Interviewer: What surface of the target does this binder cover?

Designer: A mostly helical face of a tail assembly chaperone from Polyangiaceae, where a hydrophobic patch lies beside a stretch rich in lysine and arginine. The binder is a 70-residue minibinder with three helices. All the structures and binding effects we discuss are computed, not measured.

Interviewer: Here is the target sequence: MELDIHRSLTNKHGEIDEAAAEELEDELMERFADSPEAKPIIERTGDVGWAGHVLQYGRSYEGVTVTTMGERELSRVLLDVFPRKVACEPSSASEIVEELRAFWSFLRREFGLQNADECLAVLDEKMAGVLERELANPRNFGMAKSLVMGGMAAGFDMTKEEGIGAFMNAYNANLQTIRVGPAPAPRPLRPLTRSEKNKKKAQRRAQRESRRKSR

And the starting binder: EEDLIELMMQIFINLIPEKGISSVKEILKSDDKLEDQVEKEIKKELGEDVDLDEEEEEYNEEFEERFKSL

Structure prediction before any mutation:
Amino acid sequence: MELDIHRSLTNKHGEIDEAAAEELEDELMERFADSPEAKPIIERTGDVGWAGHVLQYGRSYEGVTVTTMGERELSRVLLDVFPRKVACEPSSASEIVEELRAFWSFLRREFGLQNADECLAVLDEKMAGVLERELANPRNFGMAKSLVMGGMAAGFDMTKEEGIGAFMNAYNANLQTIRVGPAPAPRPLRPLTRSEKNKKKAQRRAQRESRRKSR
Amino acid sequence: EEDLIELMMQIFINLIPEKGISSVKEILKSDDKLEDQVEKEIKKELGEDVDLDEEEEEYNEEFEERFKSL
């Protein structure tokens, strides 16, 4: 077997070597894209890539690699990190979960990866439903995602520098003038309970700590 | 409260061109760094113990409510 997925990715200080990890992630995505597990996905959607984002965010926010990611870390990436940072349609949730199931099936078949079954157990229709709801909830957005989604909802072409600038100028001048165009109708928000607020605060603190360690 | 949220948003928006960031992809990629800078500026202005995670949740709710008034 040419690729050693178990090779050490840490430097002499016990920190993840970002360049080595990215190289492994890229090699894995190339092999996955050529795999029988990815083939039906690529035939339907044209590409794969969600698995690469999950590996990158698992490394950056949970301090794990493909061989150390388990049920807990995968759930946090999908339910905390994706809603906060990934600007995508909430309806992408089923496509995301489907690709991730194919990816961990590929890892199990190709490399005998021991933790693949734990990850596959998370990646079911319930996860797809919860992920879709969390992606749709603006309370989960980070400031960057809020800016981008807000500008698009207000009718600005956020794919262009001029549109981004126009939205930011209009925001600074008067938010009521920004709210003229049609916006996607988000689900109605309910107030977060104290327990939910405390859970999110603890999770964000843990992810900040993990991010510092992985640098 | 409303002044804090507005200040955070003003700082965030102004950092984007100040750092030479000109695309959505760069904005989303830079978010952790920009939010860290916002935190530094707020603590400099208001002092040490403001819980910015809670303020961020209020900011997201206010931002979304502003769009609902369309």

What does E35A, in the binder's second helix, do?

Designer: Predicted binding is much weaker. E35 lies against target M143 and hydrogen-bonds to its backbone. Alanine has neither the reach nor a polar side chain, which may explain the loss, though the variant cannot be placed reliably on the target.

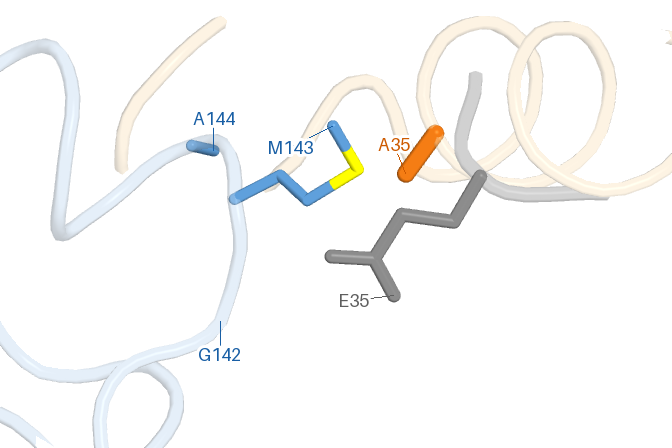
E35A beside target G142, M143 and A144, with the old side chain gray, the new one orange and target residues blue. Each close-up shows one of several predicted models, with close polar atoms joined by dashes; the text follows the consensus of the predictions, so the two can differ.

Interviewer: And F12L, in the first helix?

Designer: It is predicted to diminish binding sharply. F12 rests on target M143, A144 and L147. There is no trustworthy model of the leucine complex, but a smaller side chain plausibly leaves this hydrophobic patch underfilled.

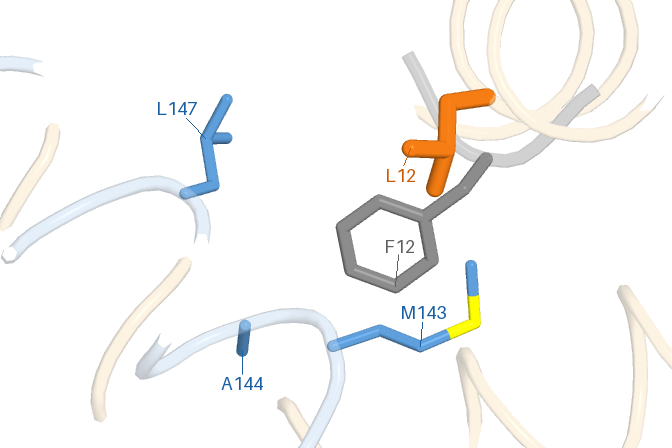
F12L with target M143, A144 and L147.

Interviewer: What about F12R?

Designer: Predicted binding is again far weaker, with no dependable pose. Arginine is long enough, but it would bring a charge onto the nonpolar surface that the ring covers, probably at a high cost in lost hydration.

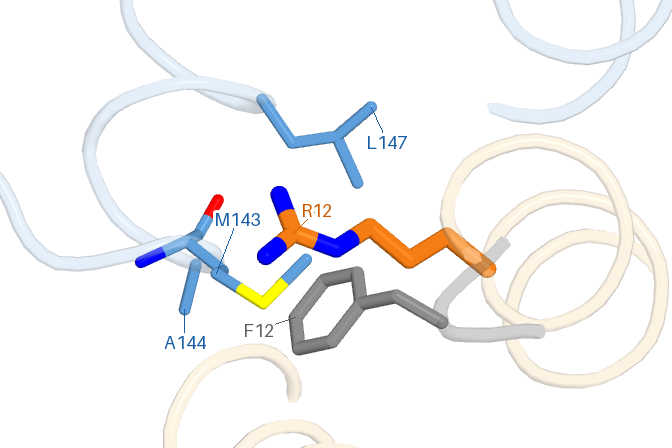
F12R with target M143, A144 and L147.

Interviewer: How does D31H fare, in the second helix?

Designer: It is predicted to diminish binding greatly. D31 touches target A144 and forms a salt bridge with target K85. Histidine's placement is uncertain, but it lacks the negative charge that this pairing needs.

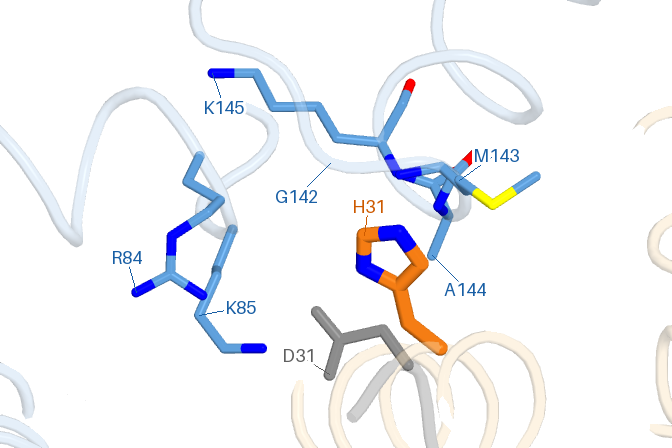
D31H among target R84, K85 and G142 through K145.

Interviewer: And E35R, further along that helix?

Designer: Predicted binding is stronger, so this variant becomes the incumbent, the best design so far and the base for further mutations. Arginine keeps the packing against target M143 but loses the backbone hydrogen bond and sits near the like charge of target R208. Elsewhere, binder N14 gains a hydrogen bond to target N172, and binder D31 to the backbone of target A144, while binder D51 loses its salt bridge with target K201. The new bonds may outweigh those costs.

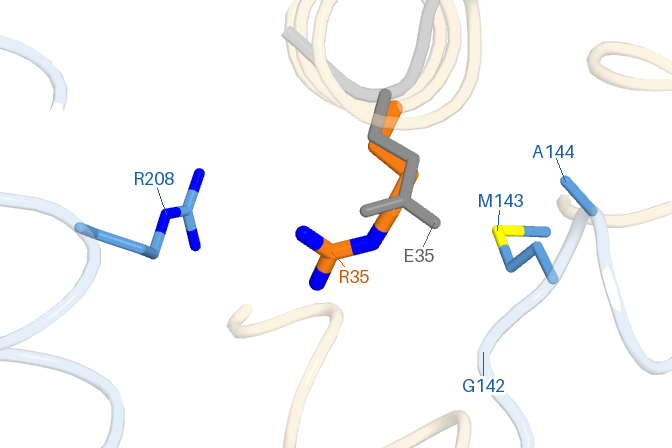
E35R with target G142, M143, A144 and R208.

Interviewer: What happens with S23T, in the loop before the second helix?

Designer: Predicted binding is much weaker than the incumbent's. S23 only grazes target I164, and the threonine variant has no reliable pose, so the contacts do not explain this result.

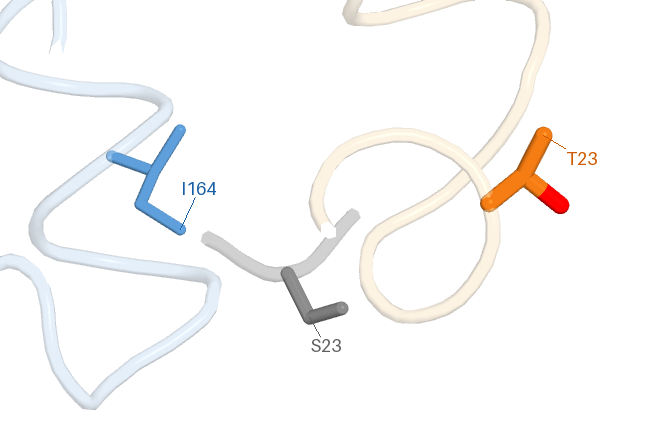
S23T near target I164.

Interviewer: And I13F, in the first helix?

Designer: It is predicted to diminish binding severely. I13 nestles among target L147, M168 and Y171. A rigid ring may be too bulky there, though the modelled complex is too uncertain to show it.

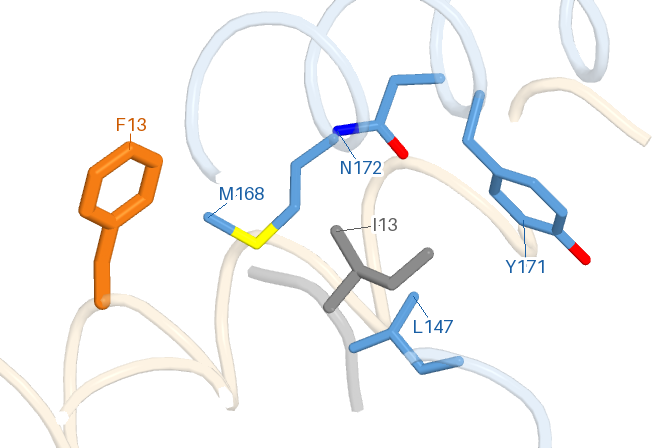
I13F with target L147, M168, Y171 and N172.

Interviewer: What about S22T+E64W, in the loop and the third helix respectively?

Designer: Together they are predicted to boost binding, and both join R35 in the incumbent. Binder residue 22 touches target E161 before and after. E64 merely brushes target P138, whereas tryptophan spreads across target P138, F141, S146, M149 and G150. Covering that largely nonpolar patch is a plausible source of the gain, but neither mutation is tested alone. The pose also shifts: binder R35 slips from target M143, binder N14 loses its hydrogen bond, and binder D51 loses a salt bridge with target R205.

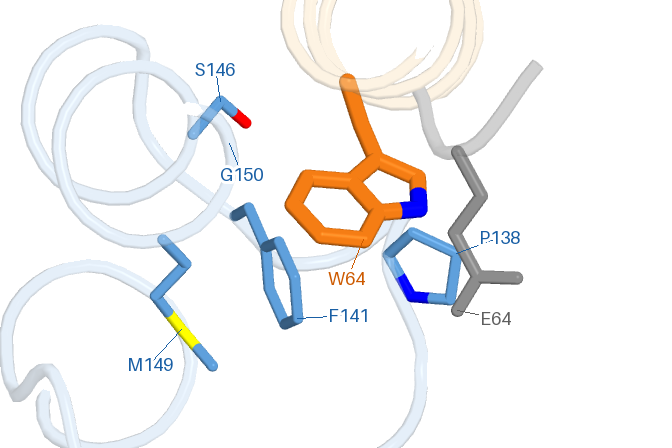
E64W with target P138, F141, S146, M149 and G150.

Interviewer: How about E57P, also in the third helix?

Designer: Predicted binding is far weaker. E57 forms salt bridges with target R139 and K200. Proline removes the charge and tends to disrupt helices. Either effect could matter, and there is no convincing pose to separate them.

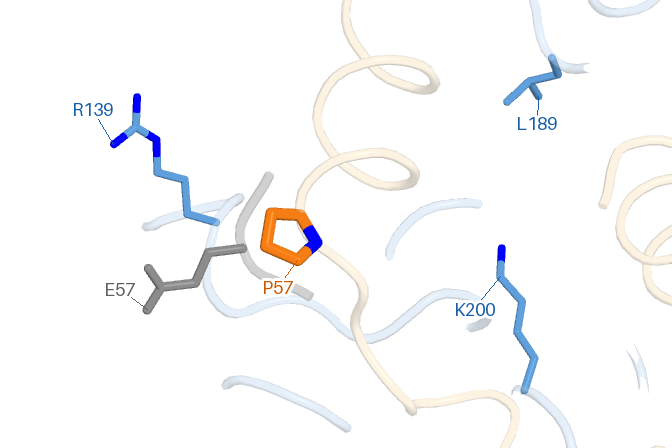
E57P with target R139, L189 and K200.

Interviewer: R35E restores the starting residue. What follows?

Designer: Predicted binding is stronger, and the incumbent now carries E35 with T22 and W64. In the shifted pose, arginine hardly reaches target M143. Glutamate regains both the packing and the backbone hydrogen bond there, and binder E58 gains a salt bridge with target R139. The preferred residue at 35 apparently depends on the rest of the binder and how it sits, so an earlier choice can be worth revisiting.

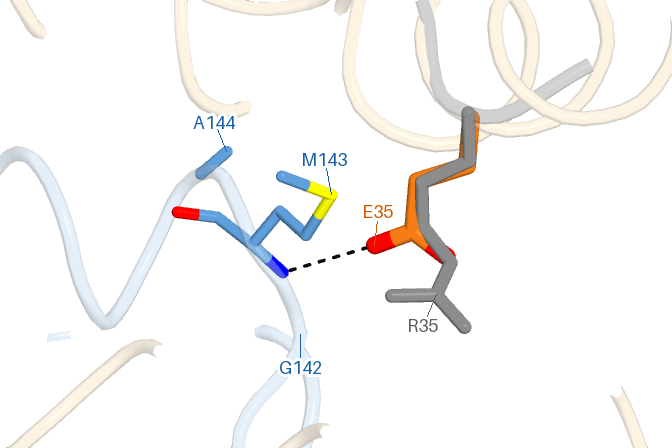
R35E beside target G142, M143 and A144.

Interviewer: What does I13F do in this background?

Designer: It is again predicted to diminish binding greatly. This time the ring is modelled against target L147, M168 and Y171, the same partners that isoleucine has. The contacts alone do not explain the loss, though a poorer match in shape would fit both results.

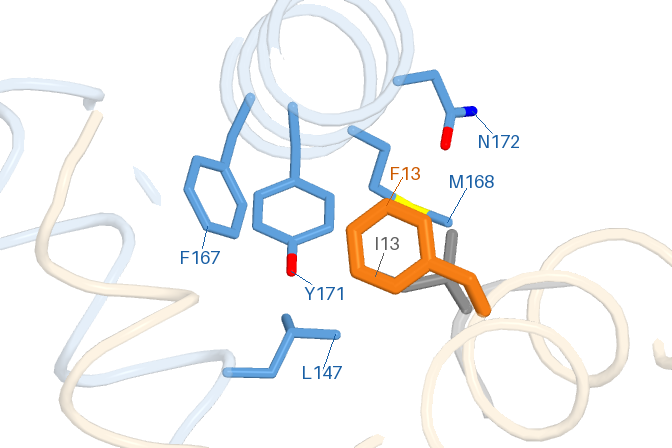
I13F with target L147, F167, M168, Y171 and N172.

Interviewer: And L70Q, at the binder's C-terminus?

Designer: Predicted binding is much weaker. Leucine lies against target F167, A170, Y171 and N174, while glutamine just skims target I178. A polar amide probably suits that mostly hydrophobic site poorly. Other contacts rearrange too: binder F12, for example, loses target L147 as binder M9 picks it up.

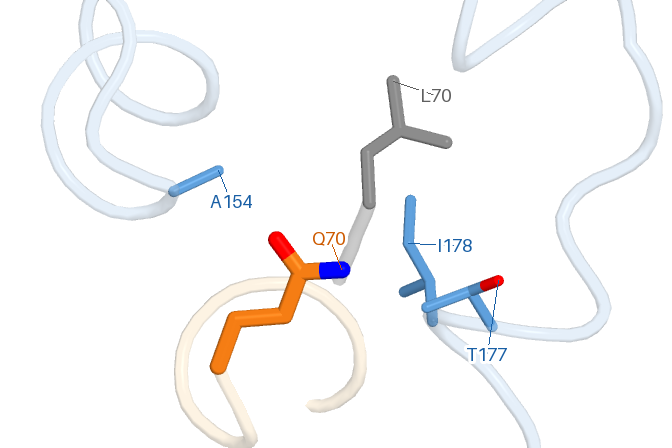
L70Q with target A154, T177 and I178.

Interviewer: What comes of E56Q, in the third helix?

Designer: Predicted binding is about unchanged, and the incumbent stays. E56 forms a salt bridge with target R204, whereas glutamine makes no lasting contact with the target. That particular charge pair appears dispensable.

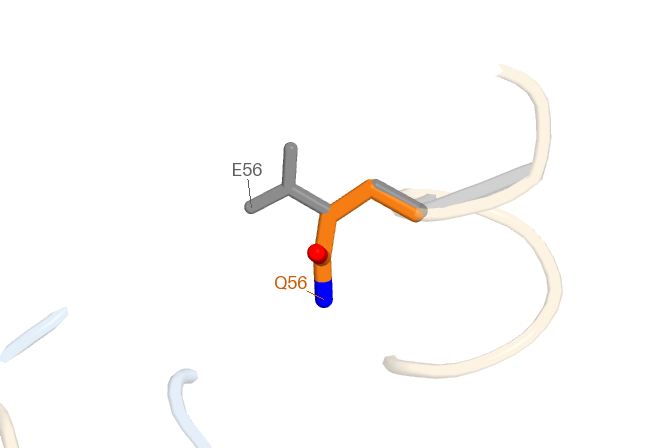
Close-up of E56Q, with no target residue near enough to be drawn.

Interviewer: And F63Y, in the same helix?

Designer: Predicted binding is similar, so F63 is kept. Both rings lean on target M143, suggesting there is room for the hydroxyl. Binder E35 loses its packing on that methionine, while binder D53 gains contact with target R204.

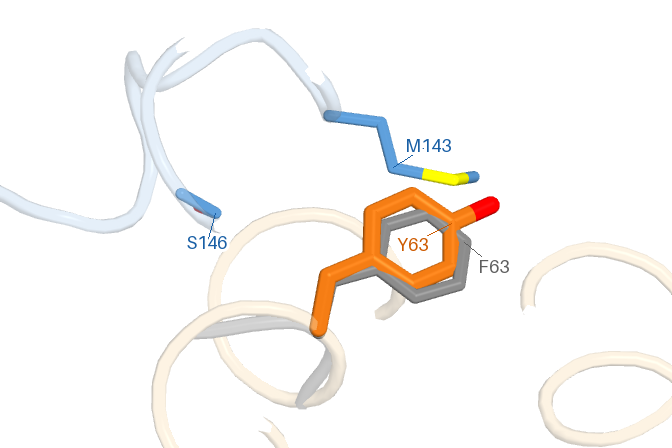
F63Y with target M143 and S146.

Interviewer: What about F63L?

Designer: It is predicted to diminish binding sharply. Leucine still touches target M143, as binder M8 now does, and binder Q10 loses contact with target L175. Those changes hardly explain so large a drop, but with tyrosine tolerated, I infer that an aromatic ring matters here.

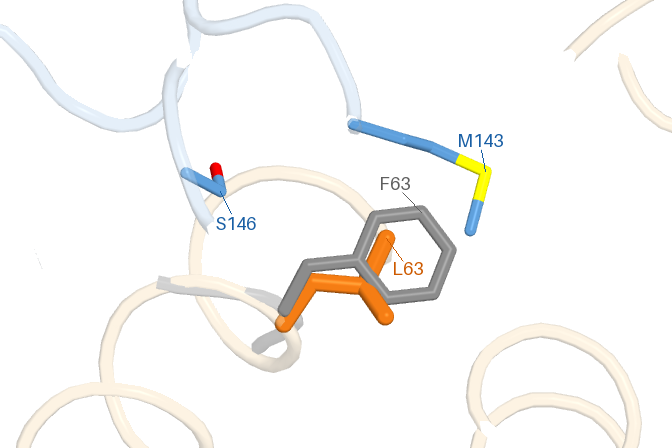
F63L with target M143 and S146.

Interviewer: And F12W, back in the first helix?

Designer: Predicted binding is far weaker. Tryptophan keeps target M143 and A144 but loses target L147. Further away, binder E58 loses its salt bridge with target R139, and binder W64 parts from target G150. The larger ring may unsettle the binder's seating. Taken with leucine and arginine, this suggests a site closely matched to phenylalanine.

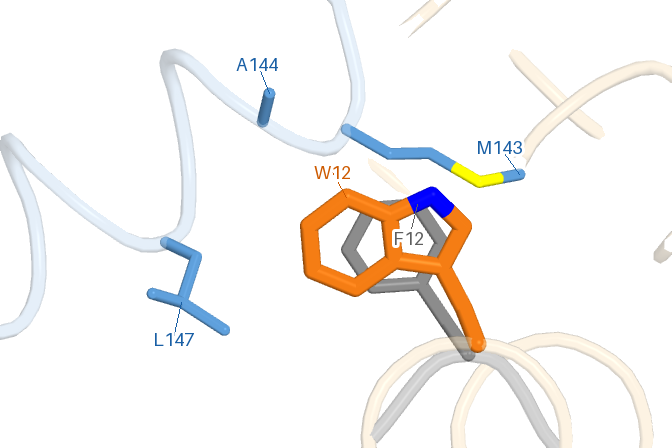
F12W with target M143, A144 and L147.

Interviewer: Which design is best overall?

Designer: The one carrying S22T+E64W, with position 35 back at glutamate. Its predicted binding is much stronger than the starting design's, and its interface is modelled with confidence.

Its sequence is: EEDLIELMMQIFINLIPEKGITSVKEILKSDDKLEDQVEKEIKKELGEDVDLDEEEEEYNEEFWERFKSL

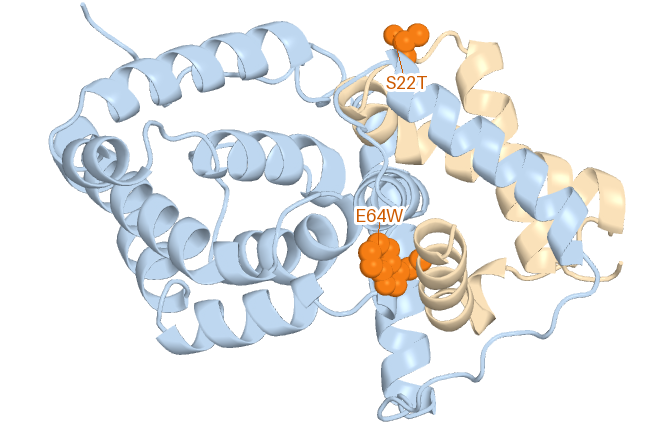
The whole final complex, with the target pale blue, the binder pale orange and the side chains from S22T+E64W as orange spheres.

Interviewer: So what does this target want from a binder?

Designer: The predictions favor closely fitted hydrophobic side chains. That means binder F12 on target M143, A144 and L147, binder I13 by target M168 and Y171, phenylalanine or tyrosine at 63, and binder L70 by target F167. They also favor W64 over the patch around target F141, at least in company with T22.

Around that core, they favor binder D31 facing target K85 and binder E57 facing target R139 and K200, while the charge at 56 seems optional. Position 35 does best with a side chain that reaches target M143, which in the final pose is glutamate.

They argue against resizing or charging F12, phenylalanine at 13, threonine at 23, histidine at 31, alanine at 35, proline at 57, leucine at 63 and glutamine at 70.